The binder covered a largely helical surface of the target, a tetratrico peptide repeat group 5 domain-containing protein from Rhodobacterales, where aromatic and aliphatic side chains lay among charged groups and neighbouring loops.

Target sequence: MTDLDAQLRAAHDSGDAPALVALYKQAALATKTPDARGFYLTHAFIFALETGHPETAGLRAQLVAMGRELTMSHP

Starting minibinder, 93 residues: SVKRRYGAVVKLIKRAKDGIKIAKKAKKQVDDKRKKKKIKKAIEEGEDYYEIIEDLFDNLDEDSDDYEDTLKEIKGNLFKALLAIARALMLAD

Computed backbone of the complex, before any changes:
């Protein structure tokens, strides 16, 4: 917990987008609160999307599975 | 493209605003006075960065020479707001 918070702060300070994706995914796995889990995964996805991260598609799939992101083909 | 970057920034701004709401809701569920105070401080930090973002976004002009630099500054403050919100949520967990 303390380690994760320090790592997130360091990644933000350095602008390390791959680290931010990984760390927010780790936070999502650790939290017991659904709203917080959705927040962490959504932000991992947005960082990945903004930087063309290889995990972008996987993160979207996770968010769709959680009901946090719409499929592209749904009106 | 410039439109795609603008759209991504708008989404991030909305997520920061929604994240502040989520963090305030989570704070209400915390009974520990000391922890609640830390959560409040983290939320206030996020709100401070959000105000900076709003000011920068209000002045955003896609025809100006400083458009890209302003977008970068907005994104930098967005990352700081998101970190503060994440800290509040971790404390509430």
């Amino acid at each position: 917990m303390t380690d994760l918070d320090a790592q997130l702060r360091a990644a933000h300070d350095s602008g390390d987008a791959p680290a931010l994706v990984a760390l927010y995914k780790q936070a999502a796995l650790a939290t017991k609160t659904p709203d917080a889990r959705g927040f962490y995964l959504t932000h991992a996805f947005i960082f990945a999307l903004e930087t063309g991260h290889p995990e972008t598609a996987g993160l979207r799939a996770q968010l769709v599975a959680m009901g946090r992101e719409l499929t592209m083909s749904h009106p | 493209s410039v439109k795609r970057r603008y759209g991504a920034v708008v989404k991030l701004i909305k997520r920061a605003k929604d994240g502040i709401k989520i963090a305030k809701k989570a704070k209400k569920q915390v009974d520990d006075k000391r922890k609640k105070k830390k959560i409040k401080k983290a939320i206030e930090e996020g709100e401070d960065y959000y105000e900076i973002i709003e000011d920068l976004f209000d002045n955003l002009d896609e025809d100006s020479d400083d458009y890209e630099d302003t977008l970068k500054e907005i994104k930098g403050n967005l990352f700081k707001a998101l970190l503060a919100i994440a800290r509040a949520l971790m404390l509430a967990d």

Initially, binder helix 1 lay along target D35, T42 and I46, while helix 3 covered target H12, F39, Y40, H43 and nearby residues. All structures and changes in binding were computed, not measured. Each trial was compared with the parent sequence, the best design up to that point.

## Trial 1: L82A

In this model, L82A appeared to leave the binder far better at binding the target, and it was carried forward. On helix 3, leucine had touched target F39 and H43; alanine reached only H43, and binder A86 lost its backbone hydrogen bond to target Y40. These losses did not explain the gain, although the smaller residue may have relieved crowding.

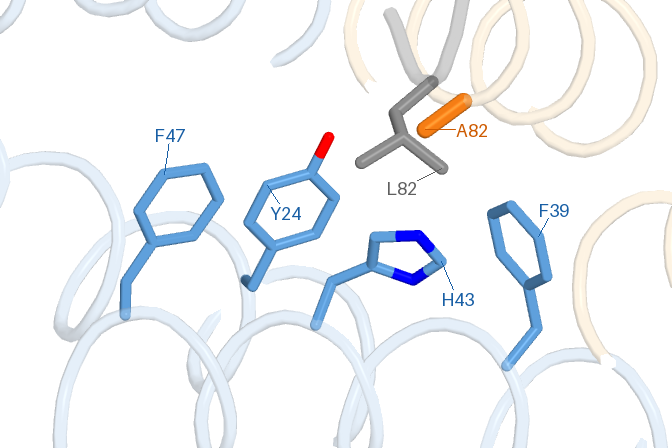
L82A near target Y24, F39, H43 and F47, with the old side chain gray, the new one orange and target residues blue. Each close-up shows one of several predicted models, with close polar atoms joined by dashes; the text follows the consensus of the predictions, so the two can differ.

## Trial 2: K11I+D93S

K11I+D93S rendered the binder less potent in predicted binding and was discarded. Position 11, on helix 1, exchanged a salt bridge with target E69 for nonpolar contact with L70 and M72. At the binder's tail, serine lost the hydrogen bonds from D93 to target T31 and the K32 backbone. Binder K25 also lost its salt bridge with target D35. Together, these losses may have outweighed new hydrogen bonds from binder R15.

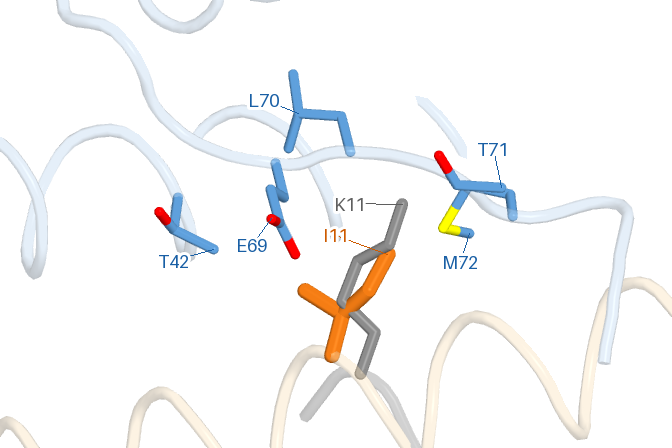
K11I beside target E69, L70 and M72.

## Trial 3: I85L+D93Y

I85L+D93Y was predicted to be neutral for binding, and the parent sequence stood. Leucine preserved the helix 3 contact with target F39. Tyrosine rested against target T33 and A36, perhaps compensating for the aspartate's lost hydrogen bonds.

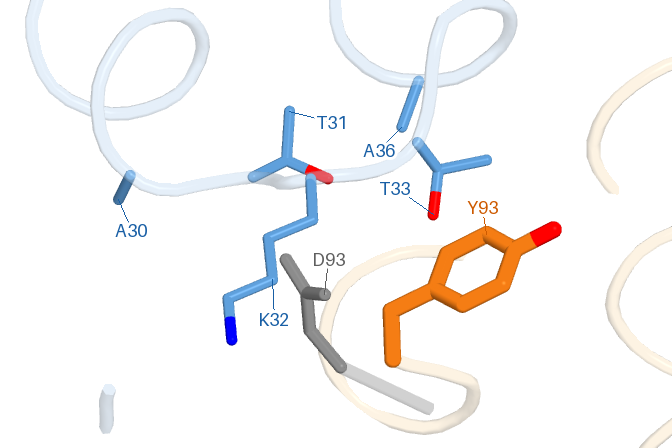
D93Y with target T31, K32, T33 and A36.

## Trial 4: R15L+L89A

R15L+L89A appeared to leave the modelled binder far worse at binding and was dropped. On helix 1, R15 had contacted target T42 and hydrogen-bonded to the R68 backbone; on helix 3, L89 had covered target A36, F39 and Y40. The variant could not be placed reliably on the target, so its contacts were unknown. Loss of hydrophobic burial was plausible, but neither substitution was tested alone.

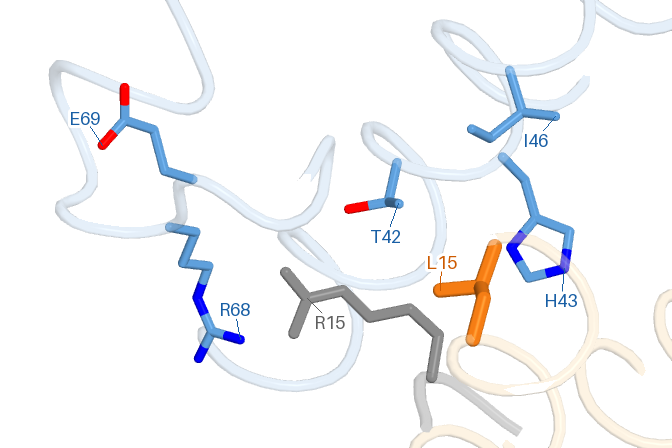
R15L shown with target T42, H43 and R68.

## Trial 5: F79G

F79G rendered the binder neither more nor less potent in computed binding and was not retained. The helix 3 phenylalanine had lain against target H12 and F47, whereas glycine only grazed H12. The ring therefore seemed to contribute little net benefit.

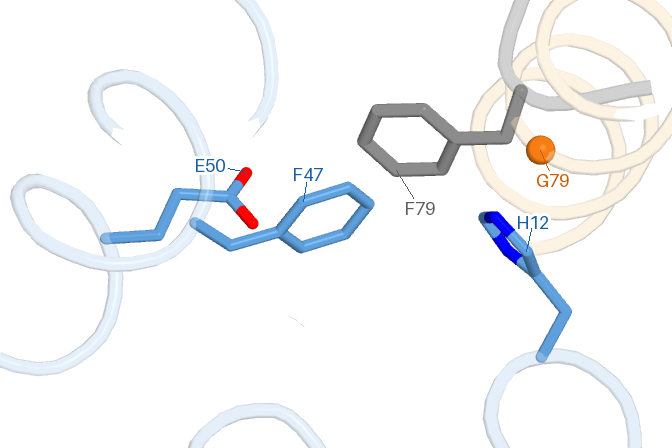
F79G opposite target H12, F47 and E50.

## Trial 6: K11F+F79N

K11F+F79N was favorable for predicted binding, and both substitutions entered the parent sequence. In place of the lysine's salt bridge with target E69, F11 spread across target T42, I46, L70 and M72. Binder N79 kept contact with target H12 but not F47. An aromatic ring covering a mostly nonpolar patch offered a reasonable explanation, although its effect was not separated from that of F79N.

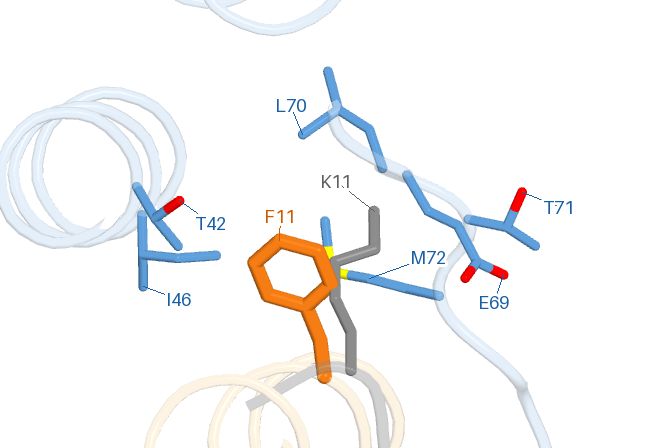
K11F among target T42, I46, E69, L70 and M72.

## Trial 7: R4M+N79D

In this model, R4M+N79D seemed to leave binding no better or worse, and the pair was set aside. Early in helix 1, methionine settled against target L49, which arginine had only brushed. Aspartate met target H12 as asparagine had, suggesting that position 79 tolerated a negative charge.

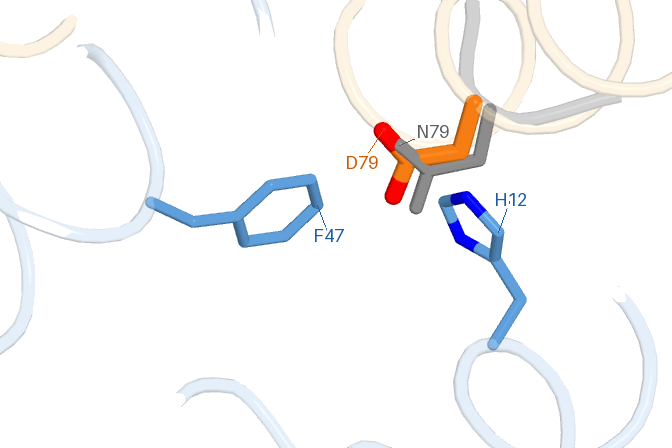
N79D next to target H12 and F47.

## Trial 8: Y67W+I85W

Y67W+I85W rendered the binder far less potent in modelled binding and was rejected. Both positions lay on helix 3. Neither residue at 67 engaged the target consistently, and W85 contacted target F39 as isoleucine had. The contacts left the decline unexplained; the bulky indoles may have strained the interface or the binder's fold.

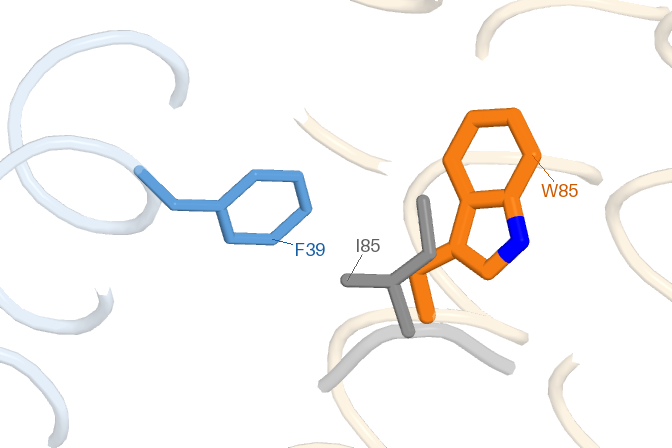
I85W beside target F39.

## Trial 9: A8I+R15N

A8I+R15N was computed to be favorable for binding, and both helix 1 substitutions were carried forward. Alanine had scarcely reached target M72, whereas I8 lay against target I46 and E50. Binder N15 hydrogen-bonded to target T42, R68 and the F39 backbone, replacing an arginine that had sat near the positive charge of R68. Added packing, hydrogen bonding and reduced repulsion could each have contributed.

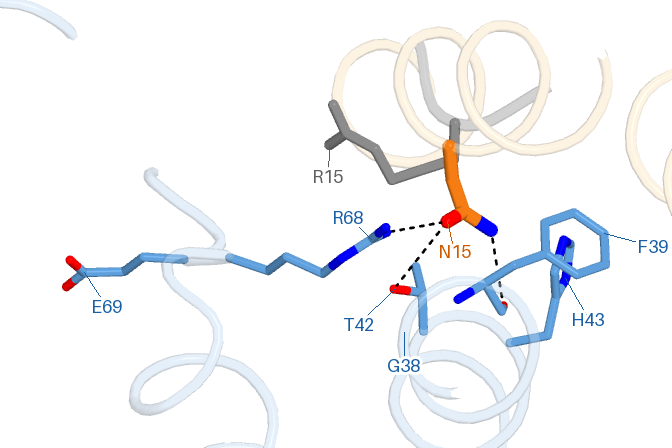
R15N with target F39, T42 and R68.

## Trial 10: K3E

K3E appeared to make the modelled binder no better or worse at binding and was not kept. Both side chains, near the start of helix 1, only skimmed target M72, probably too far out for the charge reversal to matter.

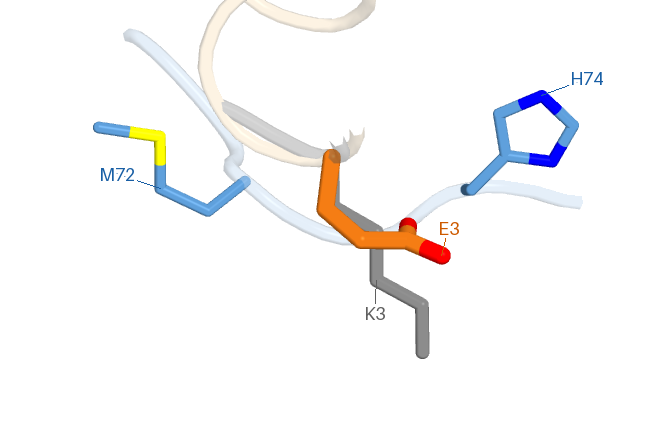
K3E near target M72 and H74.

## Trial 11: R87P+D93L

R87P+D93L was predicted to render the binder far less potent and was discarded. Proline made closer contact with target D5 than arginine had, but lacked a backbone amide hydrogen and may have distorted helix 3. The terminal leucine lost the hydrogen bonds to target T31, T33 and the K32 backbone. The salt bridge between binder K25 and target D35 also disappeared.

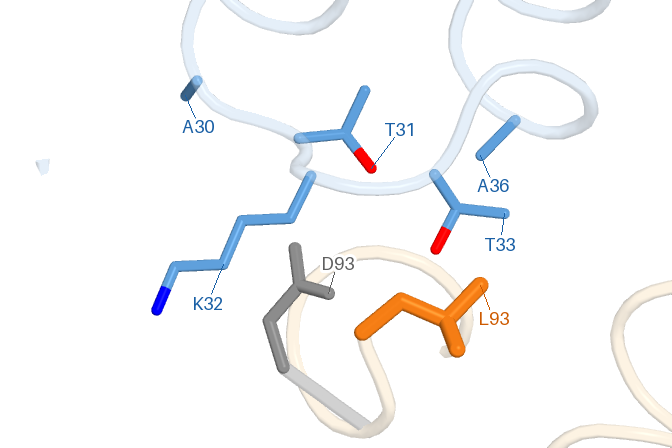
D93L alongside target T31, K32 and T33.

## Trial 12: K75H+M90N

K75H+M90N, both on helix 3, was neutral for computed binding, leaving the parent sequence unchanged. Histidine gave up the salt bridge with target E50, but binder R5 formed one instead, possibly compensating. Methionine had contacted target M1, L4, D5 and Y40, of which asparagine retained only L4, so that broader packing seemed dispensable here.

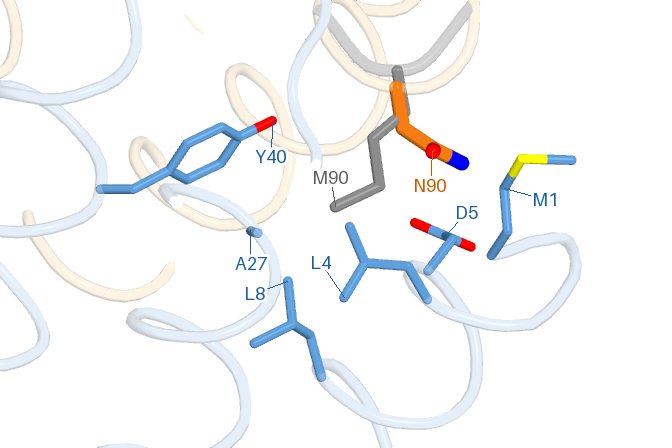
M90N among target M1, L4, D5 and Y40.

## Trial 13: L83I

In this model, L83I appeared to leave binding about the same and was not adopted. The helix 3 leucine had spanned target L8, R9 and H12, while isoleucine reached H12 alone. The lost contacts apparently mattered little.

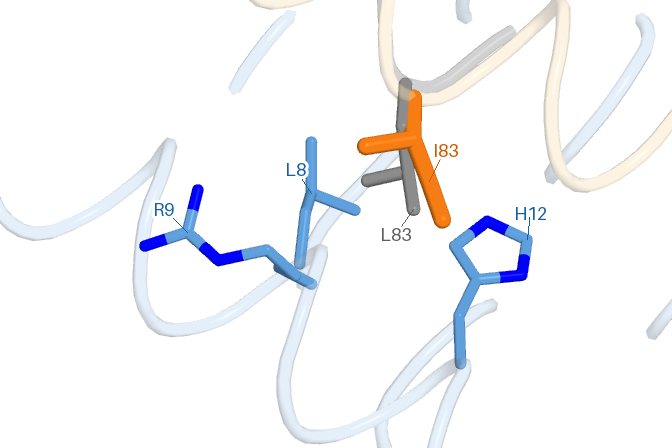
L83I opposite target L8, R9 and H12.

## Trial 14: I8N+M90R

I8N+M90R rendered the binder less potent in the prediction and was dropped. Binder N8 kept contact with target I46 but not E50. Binder R90 formed a salt bridge with target D5 while losing M1 and Y40, and binder F11 withdrew from target R68 and E69. Because trial 12 had tolerated a polar residue at 90, reduced hydrophobicity at 8 was a possible cause, though a cost from arginine could not be excluded.

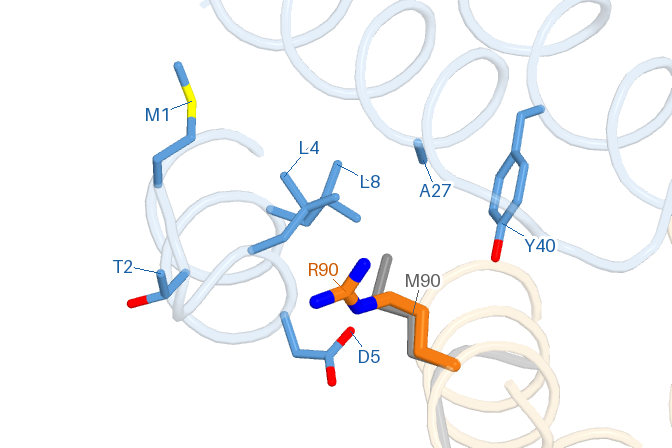
M90R with target M1, L4, D5 and Y40.

## Trial 15: G7K+N15H

G7K+N15H, both on helix 1, was unfavorable for modelled binding and was not retained. Lysine reached target M72, where glycine had grazed L70 and T71. Histidine hydrogen-bonded to target H43 but gave up the asparagine's bonds to F39, T42 and R68. Binder I8 also lost contact with target I46 and E50, suggesting that the larger residues shifted the helix.

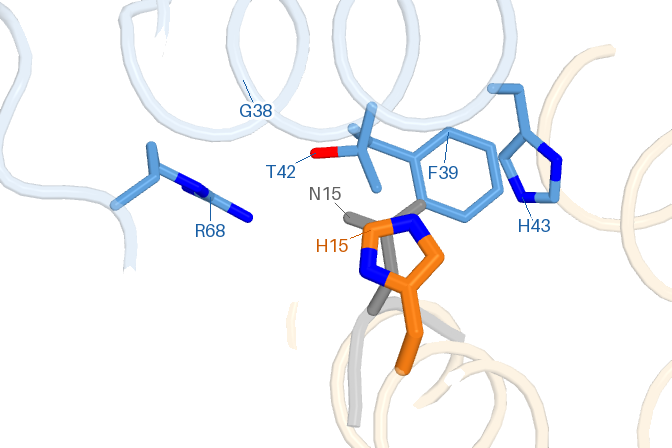
N15H near target F39, T42, H43 and R68.

## Trial 16: L12F+A26L

L12F+A26L appeared to leave the binder far worse at binding in this model, and the parent sequence stood. On helix 1, F12 added target H43 to the leucine's contact with I46, and L26 pressed against target T33, which alanine had hardly met. Binder R4, I8 and F11 lost contact with target M72, I46 and R68, respectively. The extra bulk may have prevented the helix from seating closely.

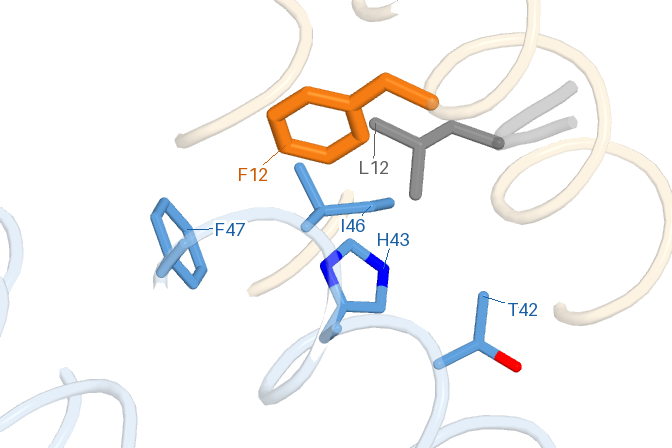
L12F beside target T42, H43, I46 and F47.

## Final design and target preferences

The best design came from trial 9 and carried A8I+K11F+R15N+F79N+L82A. Its predicted binding was far better than that of the start, and its interface was modelled with confidence.

Final sequence: SVKRRYGIVVFLIKNAKDGIKIAKKAKKQVDDKRKKKKIKKAIEEGEDYYEIIEDLFDNLDEDSDDYEDTLKEIKGNLNKAALAIARALMLAD

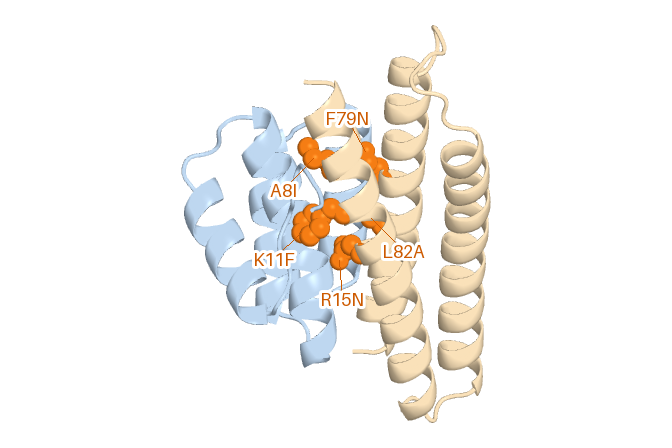
The final complex, with the target pale blue, the binder pale orange and side chains that differ from the start as orange spheres.

The predictions most clearly favored alanine over leucine at binder position 82, facing target H43. On helix 1, evidence from paired substitutions favored an aliphatic residue at 8 against target I46, an aromatic ring at 11 over target F45, I46 and L70, and a compact amide at 15 bonding to target F39, T42 and R68. The best design also kept aliphatic binder residues at 12, 85 and 89 against target I46 or F39, binder K25 paired with target D35, and binder D93 bonded to the target's T31–T33 loop.

Binder positions 3, 4, 75, 79 and 83 tolerated the replacements tried, while 90 and 93 gave mixed results. The predictions disfavored variants that added aromatic bulk at 12 or 85, placed proline in helix 3, shortened L89, or replaced I8 or N15, although each of those changes came with a second substitution. Overall, they favored side chains sized to the available space, and additional contacts alone did not ensure better predicted binding.